# Designing a minibinder for a DUF1697 domain-containing protein

Backbone amides, hydroxyls, charged groups and greasy side chains lie close together at this site on a DUF1697 domain-containing protein. Covering such a surface displaces water, and any polar group buried without a new partner carries a cost. The binder facing this problem has 75 residues.

Target sequence: MNDYVALLHSIVLGPGKRLIMADLRALAEELGFAECKTLVATGNLVFCAEAAPVREIEDRLERAFETRFGRHVDILVRSGRDWLKLAADNPFPHGNPPDVCVRVMREPLDENVLGLFDKSRQREEVAVVGGDLWIDFRGKPSESRLLSVLTTKRLGIGTTRNANTVNGLAEMLR

Starting binder: DRKEMLKEFIKFIKRGNEDFEFFDENGNEMTPEEAIELLKDLIEKLERGEEDIDLIESIATAYNDMTGDEFDDMQ

Folding the sequences together gives this model.
């Protein structure tokens, strides 16, 4: 049995969000995953499962989600060990924590993607670490021109979480 | 301040949000324009003192999870 973290690409919001999020833990339990825990309101799941390739667990969750809800969502999975390493390898440990985010990637990024940010970057800093993209916005993300580059079309499938959430999930794995 | 957070969220959506999907009462996906209207309606409810606190707090918590803006998270 290994620990895993799963992140839904899309964070579900609005009056209908309860129709989807209330069943997320139950869906994981139906797949035979144990000790399922959610970090409230953001589509983050921690669980125990028999060791398997991460891509297989992603596929199982995505297929179960689509069967249950009639639509596809990308679900990104990391082993508990890999999540703890991701959290520890934050390249911006001295940044203001509310300003620091990571885009967790399905396919590892090459550092050459950093050039995509050259025209949009102002005060922000970006780094590729372990194939994931870290951003220190050095300000409000809502005011950043980098948001136009942080897309599936530009970077591939991935999802973004604030550093505080990254650390909160890491604490749940201890 | 929840009103300020909702205003920031509107800006975030206008800049090309991909990380948040909004669903109406029937579970149907909302367009970005519909999501913005929902957020504007919630701001208006806050200004009138109307009760929709659970939805506002749920949205505030999710936005904070993504962006790190520090709002009271009263569940």

All structures and binding outcomes here are computed rather than measured. Each mutant is made from, and compared with, the baseline, the best design so far. Residues belong to the binder unless marked as the target's.

## 1. What do F12→Y, E18→D and E70→P do?

Prediction: The mutant is more likely to bind, by the model, and becomes the baseline. In helix 1, Y12 adds target P141 to its packing against target S142 and L147. Loop residue D18 keeps its hydrogen bonds to target T152, while P70 in helix 4 lets go of target P98. The pose also shifts, so credit cannot be assigned.

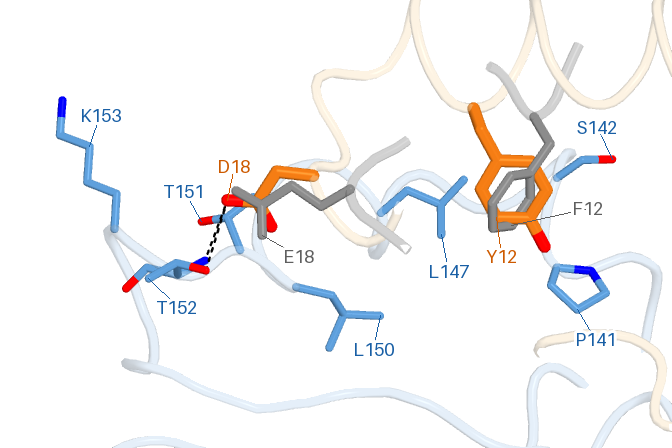
E18→D and F12→Y near target P141, L147 and T152, with old side chains gray, new ones orange and target residues blue. Each close-up shows one of several predicted models, with close polar atoms joined by dashes; the text counts only contacts that most of the models share.

## 2. How do F9→I, E25→F and T67→S fare?

Prediction: They are far inferior by the score. F9 in helix 1 only grazes target V12, while E25 and T67 hydrogen-bond through their backbones. The mutant has no reliable placement, leaving the cause open.

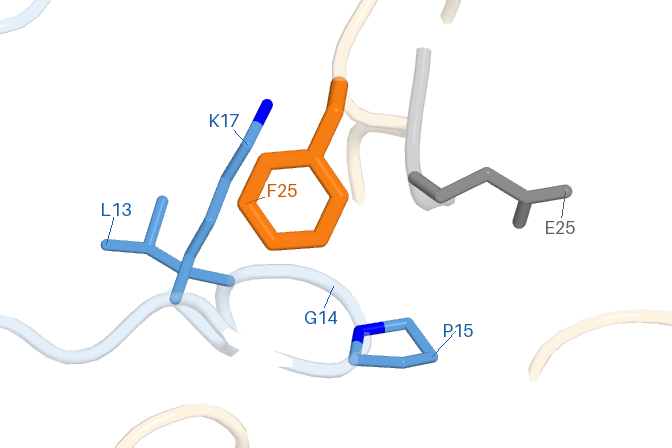
E25→F, overlaid on the baseline pose, near target P15 and K17.

## 3. What happens with S58→N and D65→N in helix 3?

Prediction: This pair is superior by the score and carries forward. N58 keeps serine's hydrogen bond to the target's L13 backbone and also reaches that of K17. N65 trades a salt bridge to target R161 and a bond to target T42 for bonds that include the target's G43 backbone. Amides both donate and accept hydrogen bonds, which may suit this exposed backbone.

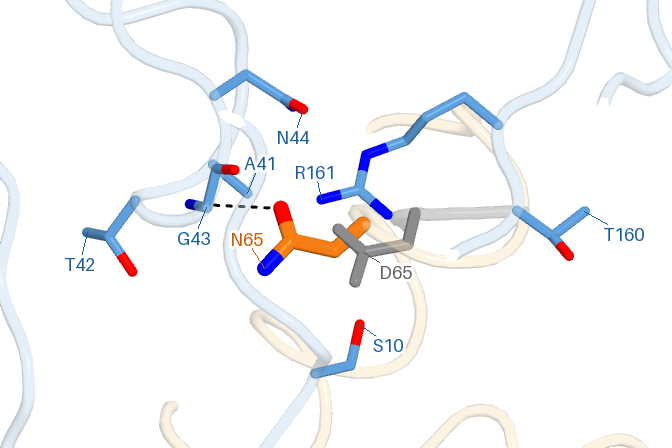
D65→N among target T42, G43 and R161.

## 4. What about E8→L, I59→V and A62→S?

Prediction: Binding is much less likely, by the model. In helix 1, L8 cannot make glutamate's hydrogen bond to target S142. In helix 3, the smaller V59 scarcely reaches target V12. Either loss might outweigh the new bond from S62 to the target's I11 backbone.

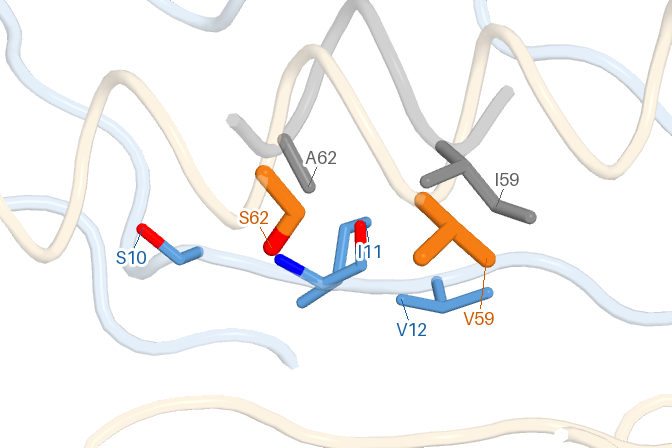
A62→S and I59→V beside target S10, I11 and V12.

## 5. How do N17→L, F23→Y and E25→P compare?

Prediction: The result is far inferior by the score. The binder docks differently, with P25 now against target S10. Loop position 17 loses its bonds to the target's L147 and L150 backbone, and strand position 23 no longer pairs with target V12 and G14.

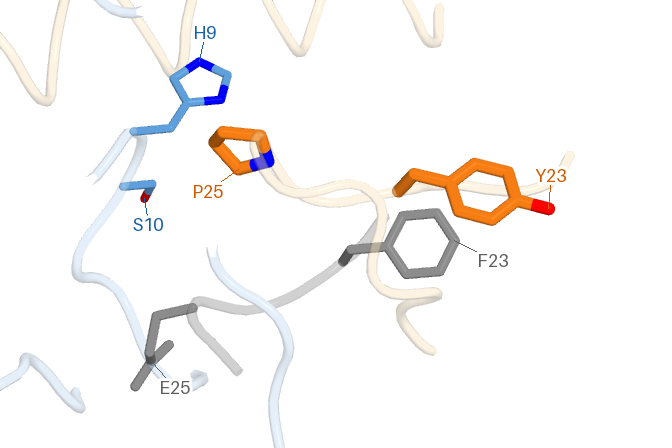
F23→Y and E25→P near target H9 and S10, with the old binder overlaid on the new pose.

## 6. What follows from E8→Y, F23→V and N58→D?

Prediction: By the model, this mutant is much less likely to bind. V23 preserves the strand pairing, but Y8 loses the hydrogen bond to target S142. D58 swaps its bonds to target backbone for a salt bridge with target R18, perhaps because aspartate lacks asparagine's donor group.

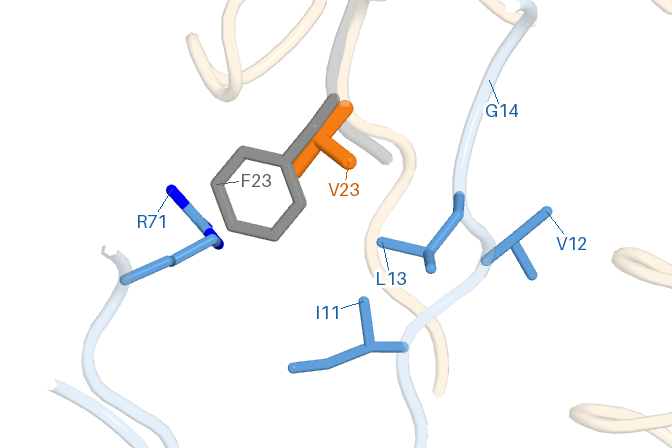
F23→V beside target V12, L13, G14 and R71.

## 7. What do E8→L and D24→N do together?

Prediction: They are far inferior by the score, and no dependable pose emerges. Loop residue D24 only brushes target G14 and P15, so losing E8's hydrogen bond is a plausible, though unisolated, cause.

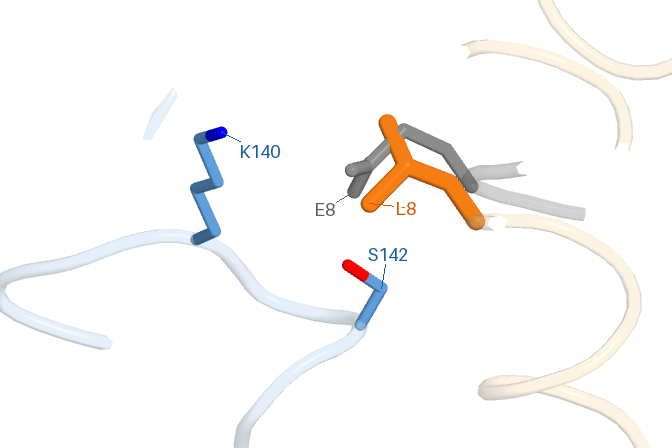
E8→L near target K140 and S142.

## 8. How do E8→L, N58→W and M66→Y fare?

Prediction: Binding becomes much less likely, by the model, and the pose is uncertain. Hydrogen-bonding side chains at 8 and 58 are replaced together. Helix 3 also gains bulky rings, which might crowd the target.

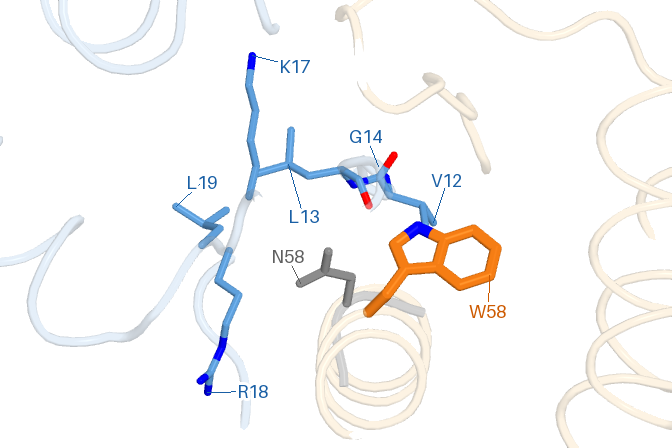
N58→W, overlaid on the baseline pose, near target L13, K17 and R18.

## 9. What does T61→E do alone?

Prediction: It is superior by the score and joins the baseline. From helix 3, threonine hardly reaches target A41 and T42. The longer glutamate packs against both and hydrogen-bonds to the side chain and backbone of target T42. Reach and a good acceptor probably explain the gain.

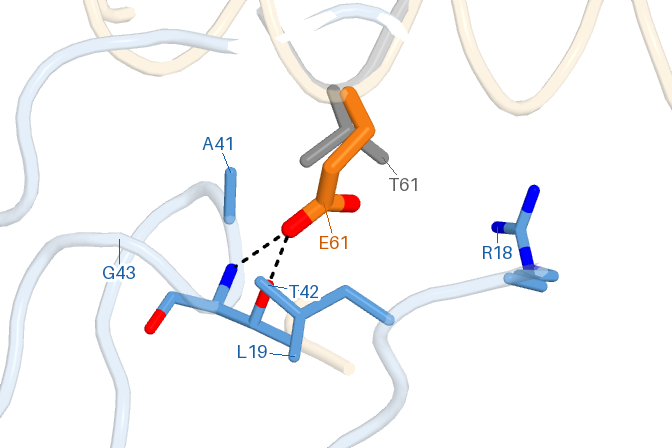
T61→E beside target A41 and T42.

## 10. What about D19→M, I59→D and E61→K?

Prediction: This mutant is far inferior by the score and cannot be placed with confidence. Each substitution could be responsible. Loop position 19 loses the acid that pairs with target R103, position 59 puts charge where isoleucine meets target V12, and lysine cannot accept hydrogen bonds from target T42.

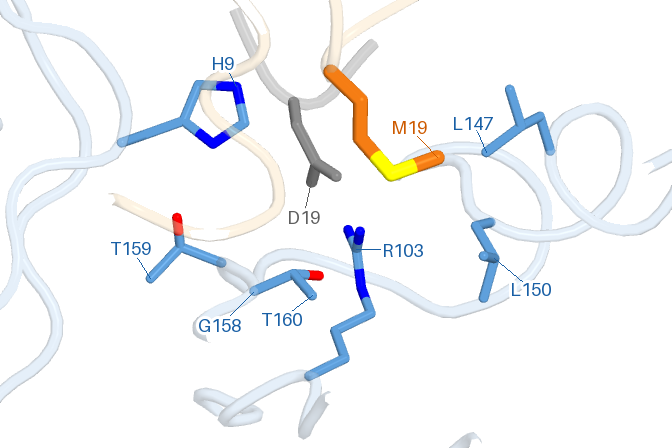
D19→M near target R103 and T160.

## 11. How do E57→W, E61→D and D73→Q compare?

Prediction: Binding is about as likely as before, by the model, so the baseline stays. In helix 3, W57 gives up a salt bridge to target R18 but still packs there and bonds to the target's L19 backbone. D61 retains the bonds to target T42, suggesting that either acid can serve.

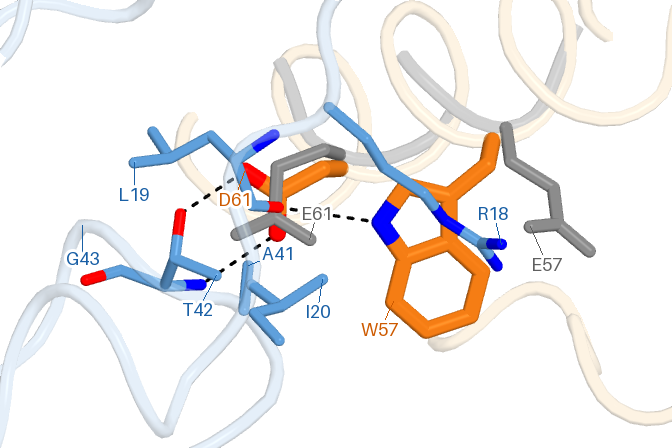
E61→D and E57→W near target R18, L19 and T42.

## 12. What happens with E8→K, R15→L and D24→E?

Prediction: The mutant is much less likely to bind, by the model, and its pose is unresolved. E8 now forms a salt bridge with target K140, which lysine would presumably repel. Also in helix 1, leucine lacks the side-chain donors that link R15 to the target's E143 backbone.

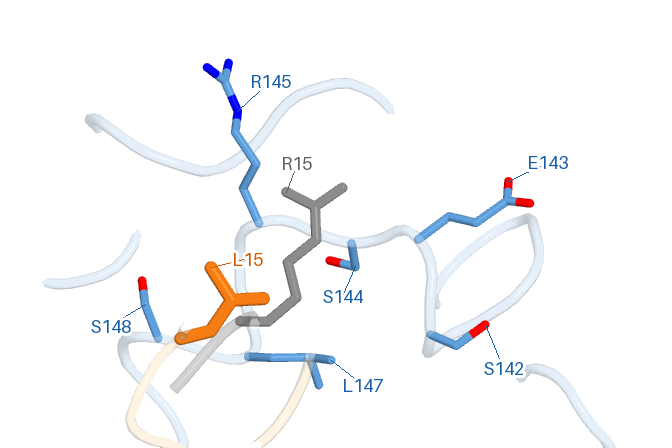
R15→L near target E143, R145 and L147.

## 13. What do Y12→F, N58→S and M74→L do?

Prediction: They are inferior by the score. F12 still packs against target S142 and L147, and position 74 has little contact either way. The shorter S58 loses the bonds to the target's L13, G14 and K17 backbone, making it the likeliest cause.

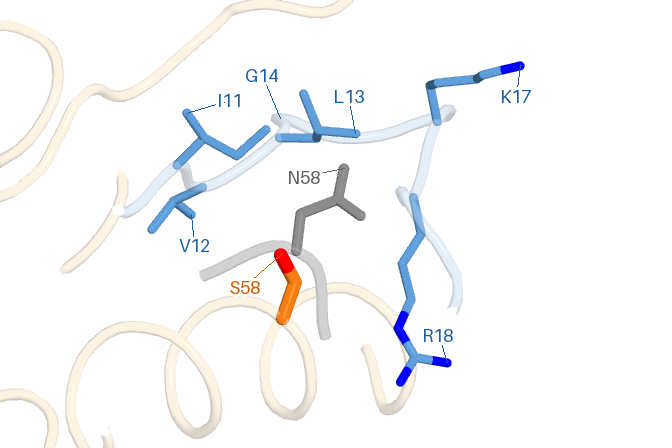
N58→S beside target L13, G14, K17 and R18.

## 14. How do F20→Y, E25→A and A62→V fare?

Prediction: Binding is less likely, by the model. The binder adopts another pose, in which strand position 20 leaves target S10 and V62 makes no lasting contact. Larger side chains may fit poorly against the target's strand.

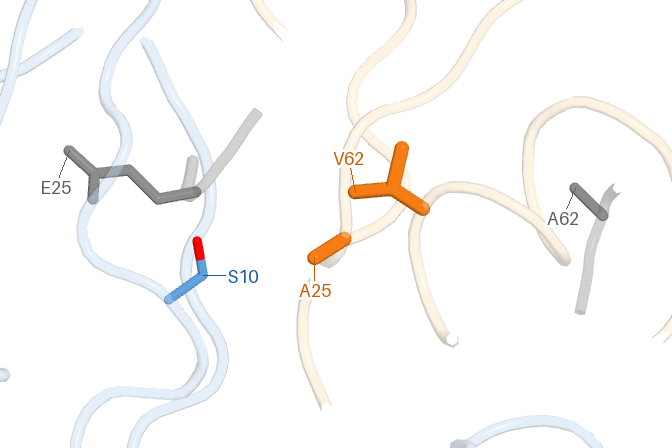
E25→A and A62→V near target S10, with the old binder overlaid on the new pose.

## 15. What about E8→D, E21→T and Q75→L?

Prediction: This mutant is superior by the score and becomes the baseline. D8 retains the links to target K140 and S142. On the strand, T21 keeps its backbone pairing with target S10 and V12 and adds a hydrogen bond to target H9, a possible source of the gain. Terminal position 75 has no stable contact before or after.

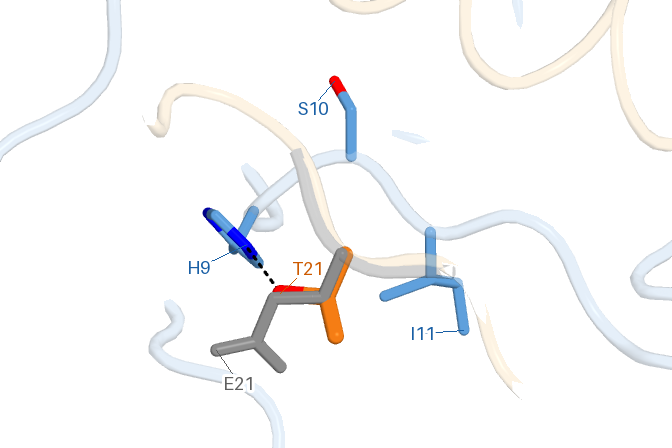
E21→T beside target H9, S10 and I11.

## 16. What follows from Y12→F, D19→Y and F22→I?

Prediction: By the model, binding is much less likely. F12 and I22 preserve their positions' packing, but Y19 replaces a salt bridge to target R103 and a hydrogen bond to target T160 with packing alone. D18 takes over the salt bridge, apparently without compensating.

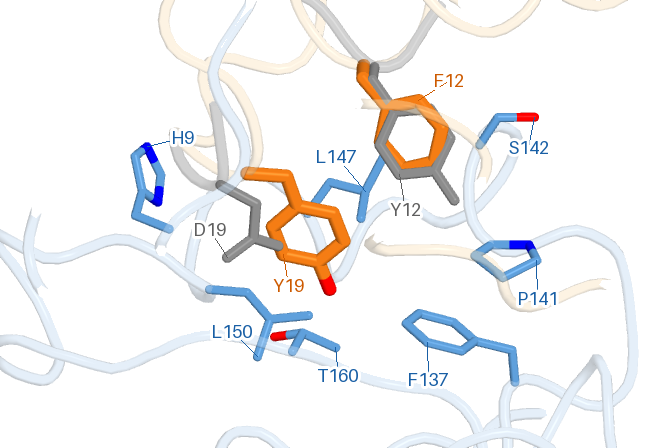
D19→Y and Y12→F near target P141, L147, L150 and T160.

## 17. How do Y12→N and F20→L compare?

Prediction: The pair is far inferior by the score. Both positions keep their target neighbors, so their contacts explain little. Elsewhere, F9 and A62 lose packing against the target's strand, hinting that the aromatic rings help seat the binder.

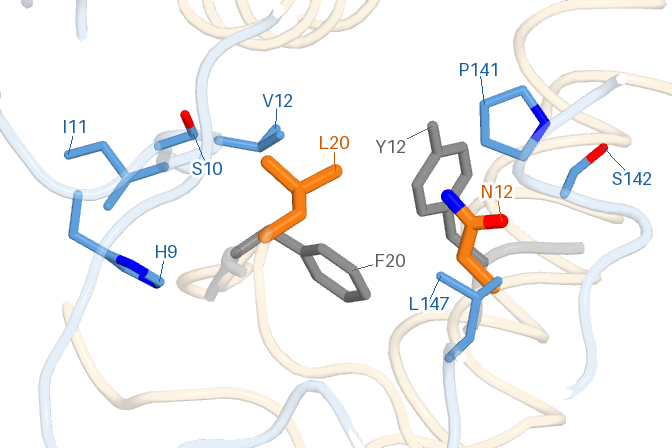
F20→L and Y12→N near target S10, V12, S142 and L147.

## 18. What does R15→N do alone?

Prediction: It is about level by the score, and the baseline stays. N15 bonds to the target's backbone at S142 instead of E143, while keeping contact with target L147 and S148. A positive charge seems dispensable here.

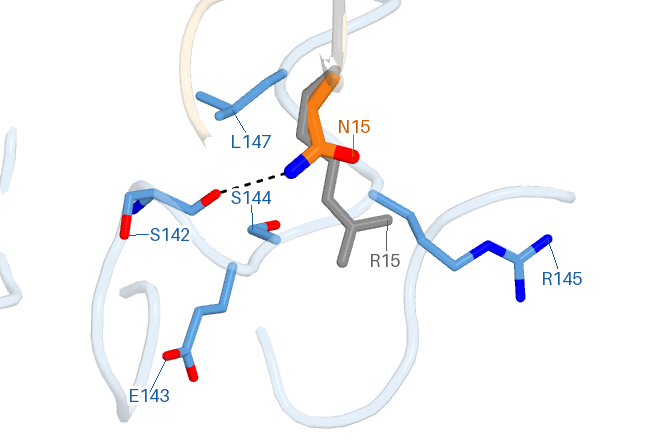
R15→N beside target S142, E143 and L147.

## What this target wants

The best design is mutant 15, far superior to the start by the score and with a confidently predicted interface. It carries E8→D, F12→Y, E18→D, E21→T, S58→N, T61→E, D65→N, E70→P and Q75→L.

Final binder: DRKEMLKDFIKYIKRGNDDFTFFDENGNEMTPEEAIELLKDLIEKLERGEEDIDLIENIAEAYNNMTGDPFDDML

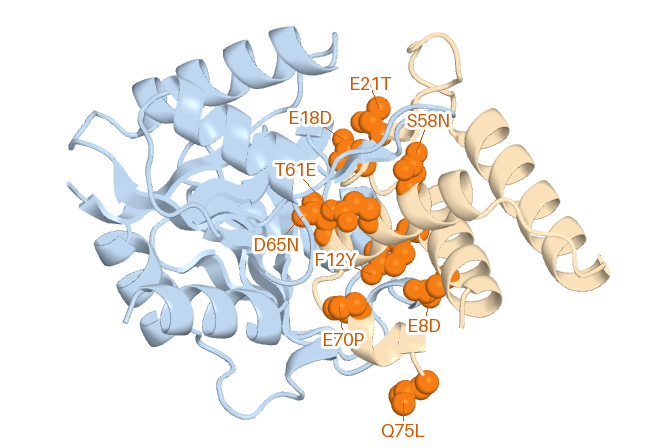
The final complex, with the target pale blue, the binder pale orange and side chains that differ from the start as orange spheres.

The predictions favor a binder strand, positions 20 to 23, paired with the target's S10 to V12 backbone. Hydrophobic F9, F22 and I59 cover target V12, and an aromatic ring at 12 lies against target L147.

Around that center, they favor acids at 8 for target K140 and S142, at 19 for target R103, and at 61 for target T42. Asparagines at 17, 58 and 65 meet exposed target backbone. Only the gain at 61 is isolated by a single substitution, so the other preferences are inferred from combinations.

The predictions argue against hydrophobic or positive replacements for those acids, charge at 59, and extra bulk at 62. Positions 15 and 57 appear more tolerant, at least when the new side chain still offers a hydrogen bond.